Student: The target is a helix-turn-helix domain-containing protein from Actinomycetes.

Target sequence: MAKRFIPLTEVSEILDISSAQAYALVRSGELPAIKVGGRGQWRVETTALEDYIQRMYSQTRDFVRTQGEA

Starting nanobody, numbered sequentially along the chain: QVQLVESGGGLVQAGGSLRLSCAASGYTAFLYIHGWFRQAPGKEREGVAAMNIAINGLLYADSVKGRFTISRDKGKNTVYLQMDSLKPEDTATYYCAAVNRLRFAGRNFHWGQGTQVTVSS

This is the structural model for those sequences.
Amino acid sequence: MAKRFIPLTEVSEILDISSAQAYALVRSGELPAIKVGGRGQWRVETTALEDYIQRMYSQTRDFVRTQGEA
Amino acid sequence: QVQLVESGGGLVQAGGSLRLSCAASGYTAFLYIHGWFRQAPGKEREGVAAMNIAINGLLYADSVKGRFTISRDKGKNTVYLQMDSLKPEDTATYYCAAVNRLRFAGRNFHWGQGTQVTVSS
């Protein structure tokens, strides 16, 4: 059964990035997330993560196709 | 600012392998896409492979899929291109490139100086 929301630790595991990198993504707003509980733990909706991944692949494809900015 | 330095180029026989390295230095904390481009004489520069560090995602040009592998040394600012099953048409100057997550003064692309790869038959 798929989770609707996942903790930031699972985001870092799924993307194979450090916890600091995952935190930077949600703090900057690049990866939409919510804080829950009195201590403000980050939660990410799985559809938001998928959308983010698709956007990053699009940006990466644009990079490869542009021959770089001149 | 940011400097990218390629190494590992050289002369190799068709069917052989080379591993290129790209060491990044300077203000590297916000680089998030690394890639390799190549340019043969008389041809336009073309993208070969890229890695989006934010999602650890990989892309390859169709002409190199299954033969080339991009990778990164975690904790270091070094990106590699493993080139296997090399063909004479892979002969080119190979350039490392990277994109800064933050756009500053409208510029966020960084290029290395290039390293020559020559594949002989």

Tutor: All structures and outcomes here are computed rather than measured, with each edit's effect read from how a structure predictor scores the interface.

Student: What happens with I55M/F109K, in the binder's CDR2 and CDR3?

Tutor: Predicted binding is essentially unchanged, so the starting sequence remains the working design. The binder's I55 lies against a hydrophobic patch made of target L15, Y52, I53, M56 and Y57. Methionine, also nonpolar, keeps the last three. K109 still rests on target F63, as the phenylalanine does, and adds a hydrogen bond to the target's T66 backbone. With other contacts also coming and going, gains and losses may cancel.

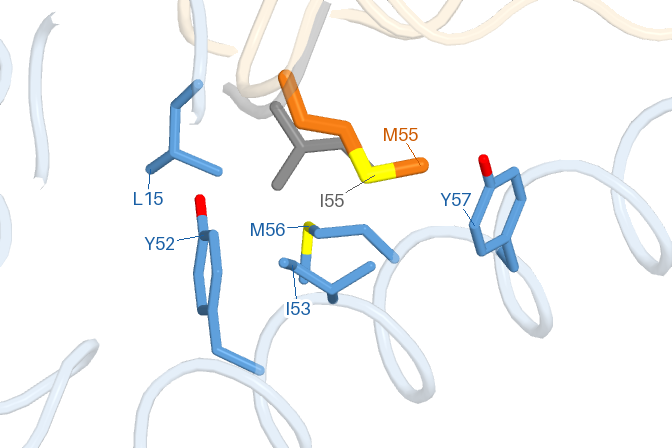
Binder edit I55M beside target L15, Y52, I53, M56 and Y57, with the old side chain gray, the new one orange and target residues blue. Throughout, dashed lines are the polar contacts of just the one model drawn; only those that persist from model to model count as bonds in the text.

Student: What about A50R, in CDR2?

Tutor: It is predicted to diminish binding and is set aside. The binder's A50 sits against the ring of target F63, while the arginine variant has no reliable pose. A long, charged side chain probably fits poorly where a methyl group meets an aromatic surface.

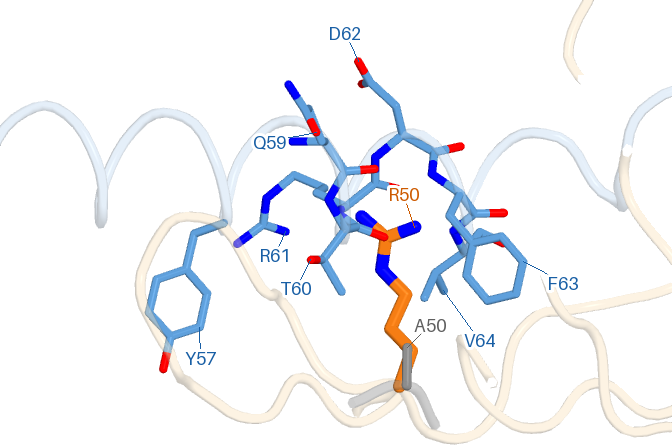
A50R laid onto the earlier pose, near target Y57 and Q59 through V64.

Student: And I55S/L59R, both in CDR2?

Tutor: That variant is inferior by the score, and its placement is uncertain. Serine offers little to the hydrophobic patch that binder I55 covers. Binder L59 touches target Y57, T60 and R61, so arginine there could bring two positive charges together. Either edit might be responsible, and neither is kept.

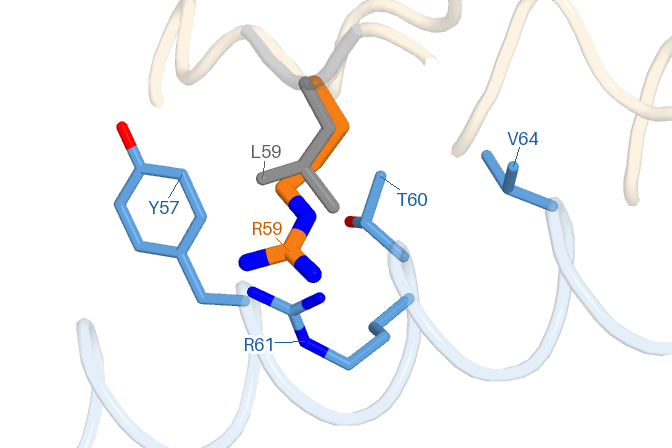
L59R laid onto the earlier pose, with target Y57, T60, R61 and V64.

Student: How does I55F/V99G fare?

Tutor: It is predicted to bind worse, with no dependable pose to inspect. Phenylalanine keeps binder position 55 nonpolar but may be the wrong shape for the patch. In CDR3, glycine removes the valine side chain that leans on target F63 and could also loosen the loop.

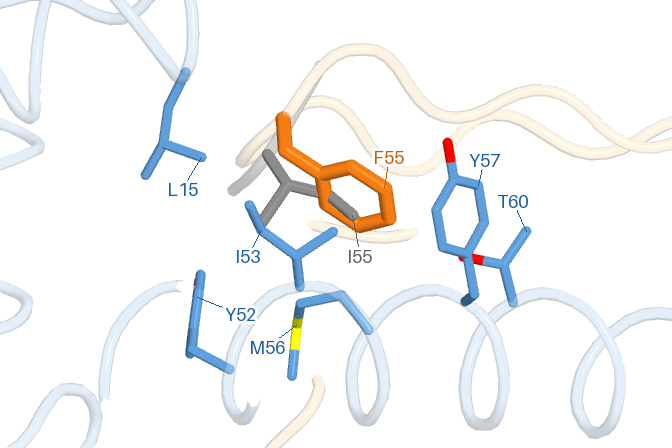
I55F among target L15, Y52, I53, M56, Y57 and T60.

Student: What does G106M do in CDR3?

Tutor: This edit is predicted to boost binding, and it enters the working design. The glycine has no consistent contact, whereas methionine lies along the target's tail, from T66 to A70. The added surface plausibly outweighs the loss of binder W111's contact with target G68.

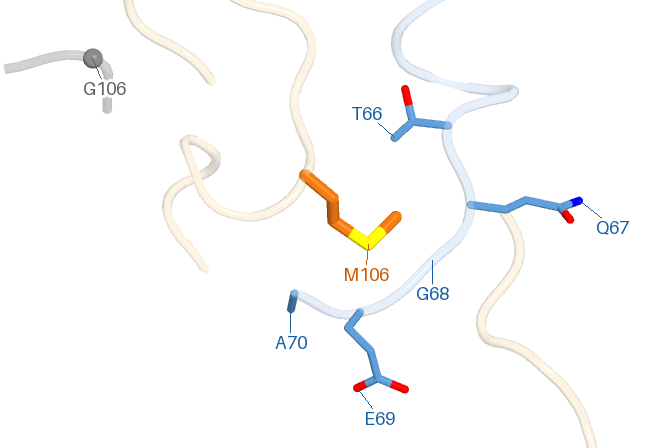
G106M beside target T66 through A70, with the old binder laid onto the new pose.

Student: Next is N52H/V99Y, in CDR2 and CDR3.

Tutor: By the score it is inferior to the working design. Binder N52 hydrogen-bonds to target T60 and the backbone of target M56, a geometry histidine may not reproduce. Tyrosine at binder position 99 could crowd target F63. These are inferences from the earlier structure, since the variant cannot be placed with confidence.

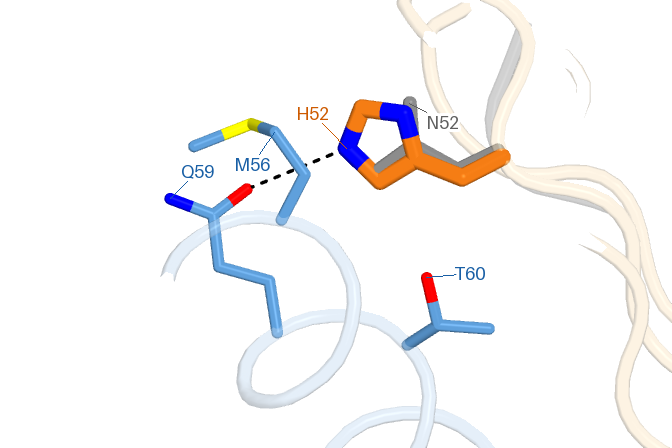
N52H with target M56, Q59 and T60.

Student: What comes of A97F/F104Q/M106T, all in CDR3?

Tutor: The variant is predicted to bind far worse and has no trustworthy pose. Binder A97 only grazes target F63, but there may be no room for a ring. The other edits replace binder F104, which rests on target Q59, and M106, which follows the target's tail, with more polar residues. Their separate costs are unknown.

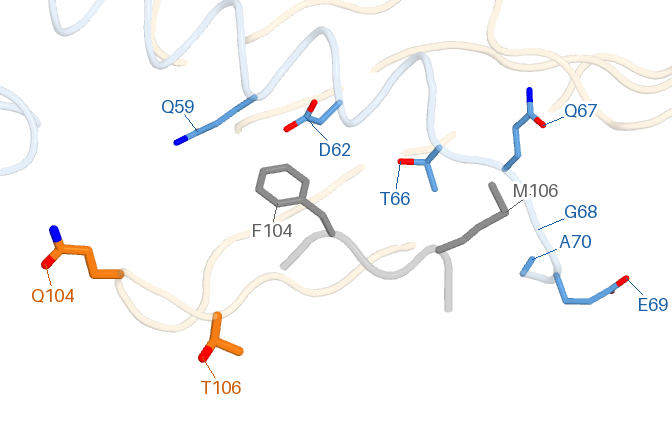
M106T and F104Q laid onto the earlier pose, with target Q59, D62 and T66 through A70.

Student: And A105G alone, in the same loop?

Tutor: It is predicted to diminish binding, so alanine stays. Contacts do not explain this: binder A105 has no steady partner on the target, and the variant's pose is unresolved. Glycine may make CDR3 too flexible to hold its shape.

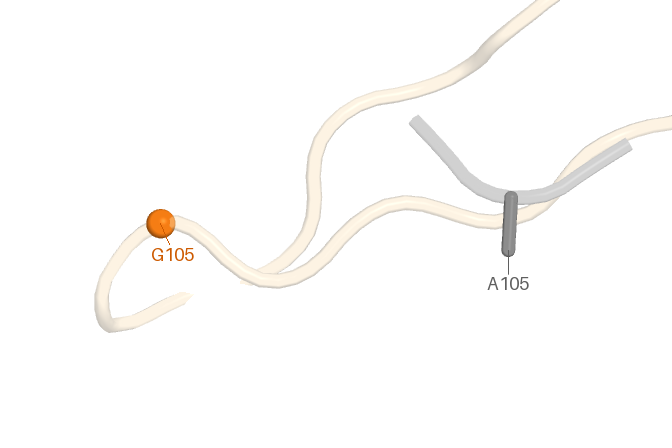
A105G laid onto the earlier pose, with no target residue close enough to draw.

Student: What about T28D/G57L/M106P, one edit in each CDR?

Tutor: Together they are predicted to boost binding greatly, and all three join the working design. Binder G57 only brushes target Y57, while leucine settles against both Y57 and T60 on that helix. Binder position 28 makes no steady contact before or after. Proline at 106 gives up methionine's contacts with the tail, though it may stiffen CDR3.

Student: Does the leucine get the credit?

Tutor: It is a plausible contributor, but no variant isolates it. The interface shifts elsewhere too: binder F30 gains target Q21 and L25, and binder F37 gains target T66, while binder N52 loses its bond to the target's M56 backbone.

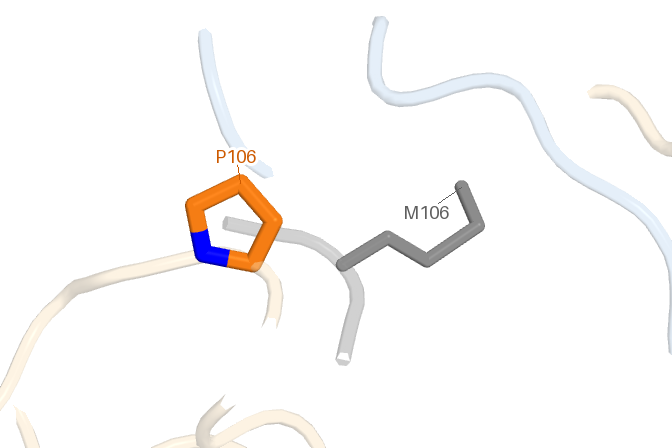
M106P with the old binder laid onto the new pose and no target residue near enough to draw.

Student: How does A54R do, in CDR2?

Tutor: It is far inferior by the score and is dropped. The alanine lightly touches target L15, I17 and Y52. Arginine reaches instead to target L25 and forms a salt bridge with target E30. Meanwhile binder L102 loses E30, and binder R45 loses target A70. The bulky side chain seems to disturb more than its new charge pair repays.

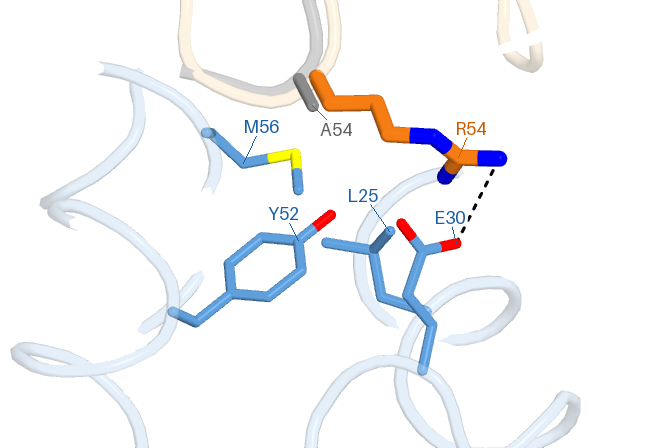
A54R with target L25, E30, Y52 and M56.

Student: Then F30L/A50I/F109L?

Tutor: Much worse binding is predicted, and no pose is convincing. In CDR1, binder F30 covers target I17, Q21 and L25, while binder F109 meets target F63 and T66. Leucine shrinks both side chains. Isoleucine adds bulk at binder position 50, already against target F63 and V64. All three remain hydrophobic, which suggests that shape matters too.

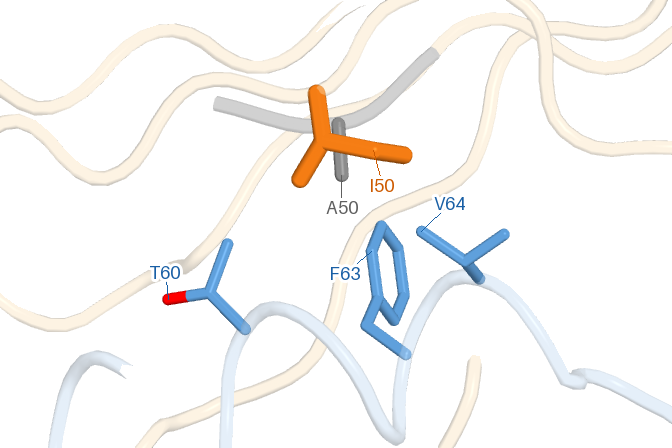
A50I next to target T60, F63 and V64.

Student: What happens with I55L/L57P/L102Q?

Tutor: This combination is predicted to diminish binding sharply. Binder I55 touches target L15, Y52, M56 and Y57, but leucine retains only L15. Proline at binder position 57 keeps target Y57 and loses T60, and binder N56 no longer bonds to the target's D16 backbone. In CDR3, glutamine touches target E30 just as leucine does. The trouble thus appears to lie in CDR2, which proline may reshape.

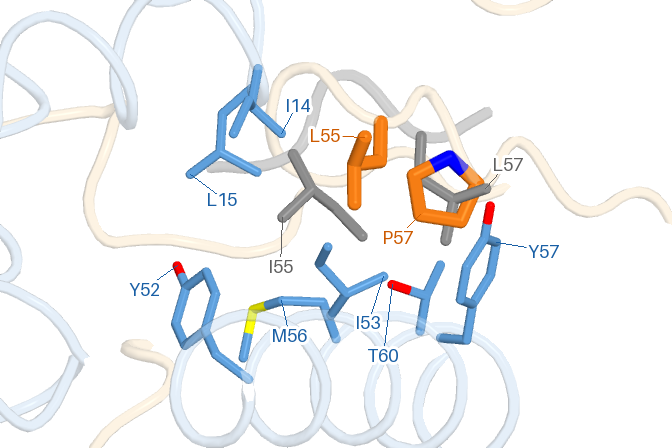
I55L and L57P with target I14, L15, Y52, I53, M56, Y57 and T60.

Student: And I33P/I55K/F109W?

Tutor: The score puts it far below the working design, with no reliable pose. In CDR1, binder I33 rests on target Q59, T60 and F63, and proline could distort the backbone there. Lysine at 55 would carry a charge into the target's hydrophobic patch, and tryptophan at 109 needs extra room beside target F63. Any of these could contribute.

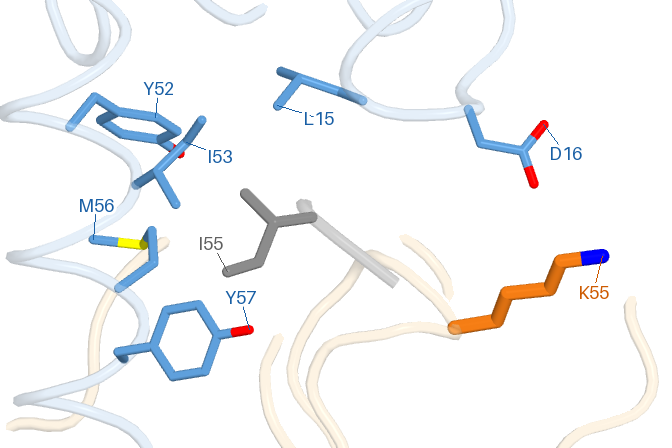
I55K laid onto the earlier pose, with target L15, D16, Y52, I53, M56 and Y57.

Student: What about I33W/H34F/L102K?

Tutor: It is predicted to bind much worse. Binder I33 already meets target F63 and H34 skims it, so larger rings at both positions may overcrowd the site. Lysine at binder position 102 could in principle pair with target E30, but the pose is too uncertain to show whether it does.

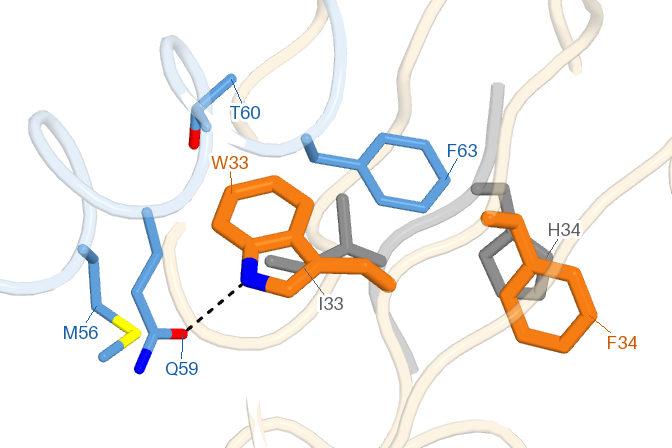
I33W and H34F with target M56, Q59, T60 and F63.

Student: How does L31D/I53L fare, in CDR1 and CDR2?

Tutor: It is superior by the score and becomes the working design. Direct contacts do not say why: binder position 31 has no steady partner either way, and position 53 only grazes target I17 with either side chain. A backbone-to-backbone hydrogen bond does appear between the binder's framework G47 and target V64, so the edits may subtly change how the nanobody sits.

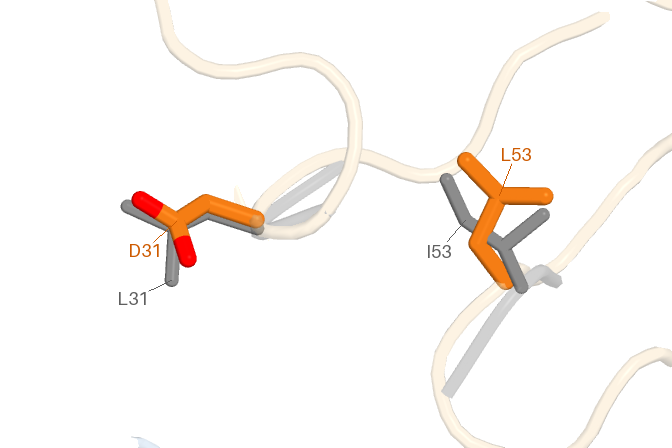
I53L and L31D, with no target residue close enough to draw.

Student: What does A50T/A54S do, in CDR2?

Tutor: The pair is predicted to diminish binding and is not kept. Threonine preserves alanine's contacts with target F63 and V64, and serine stays against target Y52 while adding a hydrogen bond to it. However, binder G47 loses its bond to target V64. The new hydroxyls may cost more to bury than they return, or threonine may nudge the target's helix away.

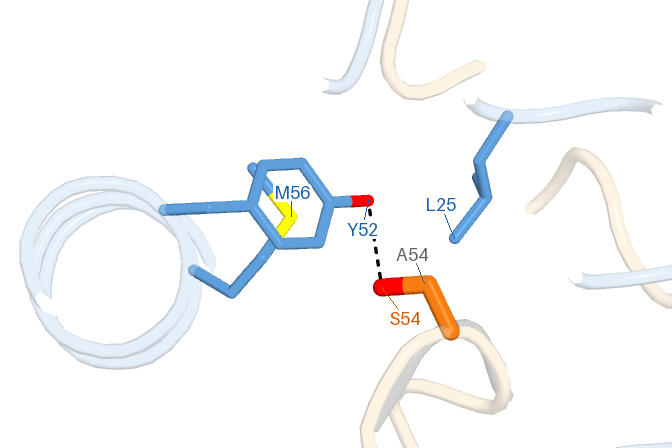
A54S with target L25, Y52 and M56.

Student: And F30T/F104I/F109T?

Tutor: That variant is greatly inferior by the score. Of target I17, Q21 and L25, binder position 30 keeps only Q21. Position 104 holds target Q59 but loses D62 and F63, and position 109 holds F63 but loses T66. Binder A50's contacts and G47's bond also vanish. Some new contacts form, including hydrogen bonds to target D16 and Q21, but they apparently cannot replace three broad rings.

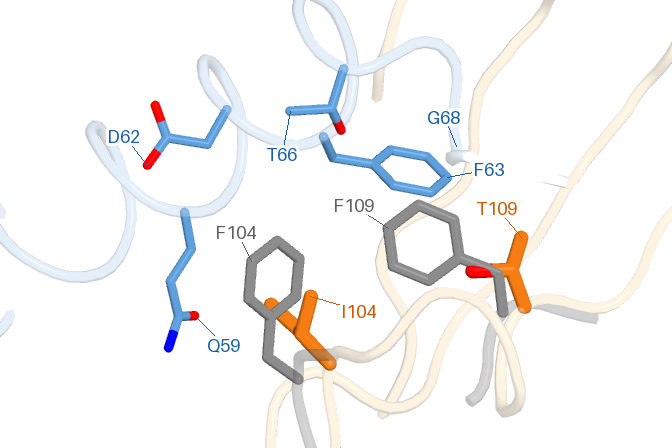
F104I and F109T with target Q59, D62, F63, T66 and G68.

Student: What about A50T/I55E?

Tutor: It is predicted to bind far worse and yields no confident placement. Threonine again replaces the binder alanine against target F63 and V64, while glutamate would put a negative charge in the patch around target L15 and Y57. The drop exceeds that of A50T/A54S, which points toward the glutamate, though it is never tested alone.

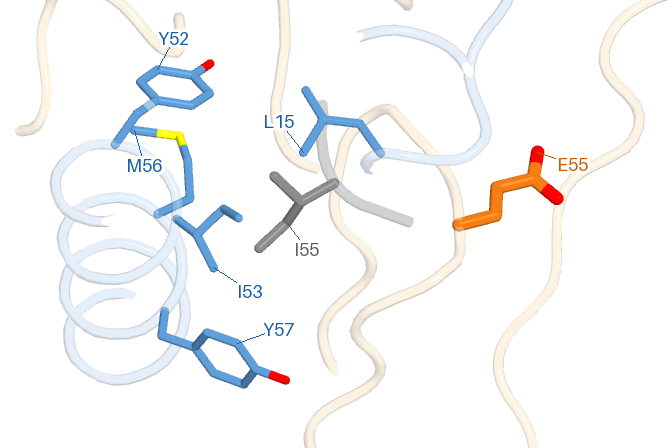
I55E laid onto the earlier pose, with target L15, Y52, I53, M56 and Y57.

Student: Which design is best overall?

Tutor: The working design, carrying T28D/L31D/I53L/G57L/G106P relative to the start. It is predicted to bind far better than the starting nanobody, and its modelled interface is confident.

Final sequence: QVQLVESGGGLVQAGGSLRLSCAASGYDAFDYIHGWFRQAPGKEREGVAAMNLAINLLLYADSVKGRFTISRDKGKNTVYLQMDSLKPEDTATYYCAAVNRLRFAPRNFHWGQGTQVTVSS

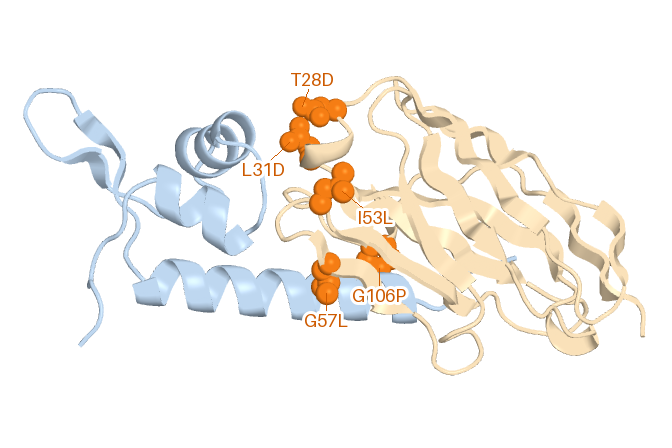
The whole final complex, with the target pale blue, the binder pale orange and side chains that differ from the start as orange spheres.

Student: So what does this target want from a binder?

Tutor: The predictions favor a close, largely nonpolar fit around target F63, supplied by binder I33, F37, A50, A97, V99, F104 and F109, with position 50 kept small. They also favor isoleucine at binder position 55 for the patch of target L15, Y52, I53, M56 and Y57. Methionine appears tolerable there, while every other replacement occurs in an inferior variant, always alongside other edits. Nearby, binder L57 and L59 cover the target's helix, A54 fits against target Y52, and F30 spans target I17, Q21 and L25.

Polar contacts complete the modelled interface: binder N52 bonds to target T60, binder R101 pairs with target E30, and binder N56, G47 and R45 bond to the target's backbone. The predictions disfavor arginine at binder positions 50 and 54 and glycine at 105. Less certainly, because those edits come in groups, they disfavor crowding target F63, shrinking the binder's contacting phenylalanines together and charging position 55. A new salt bridge or hydrogen bond is no guarantee of better predicted binding when existing contacts are lost with it.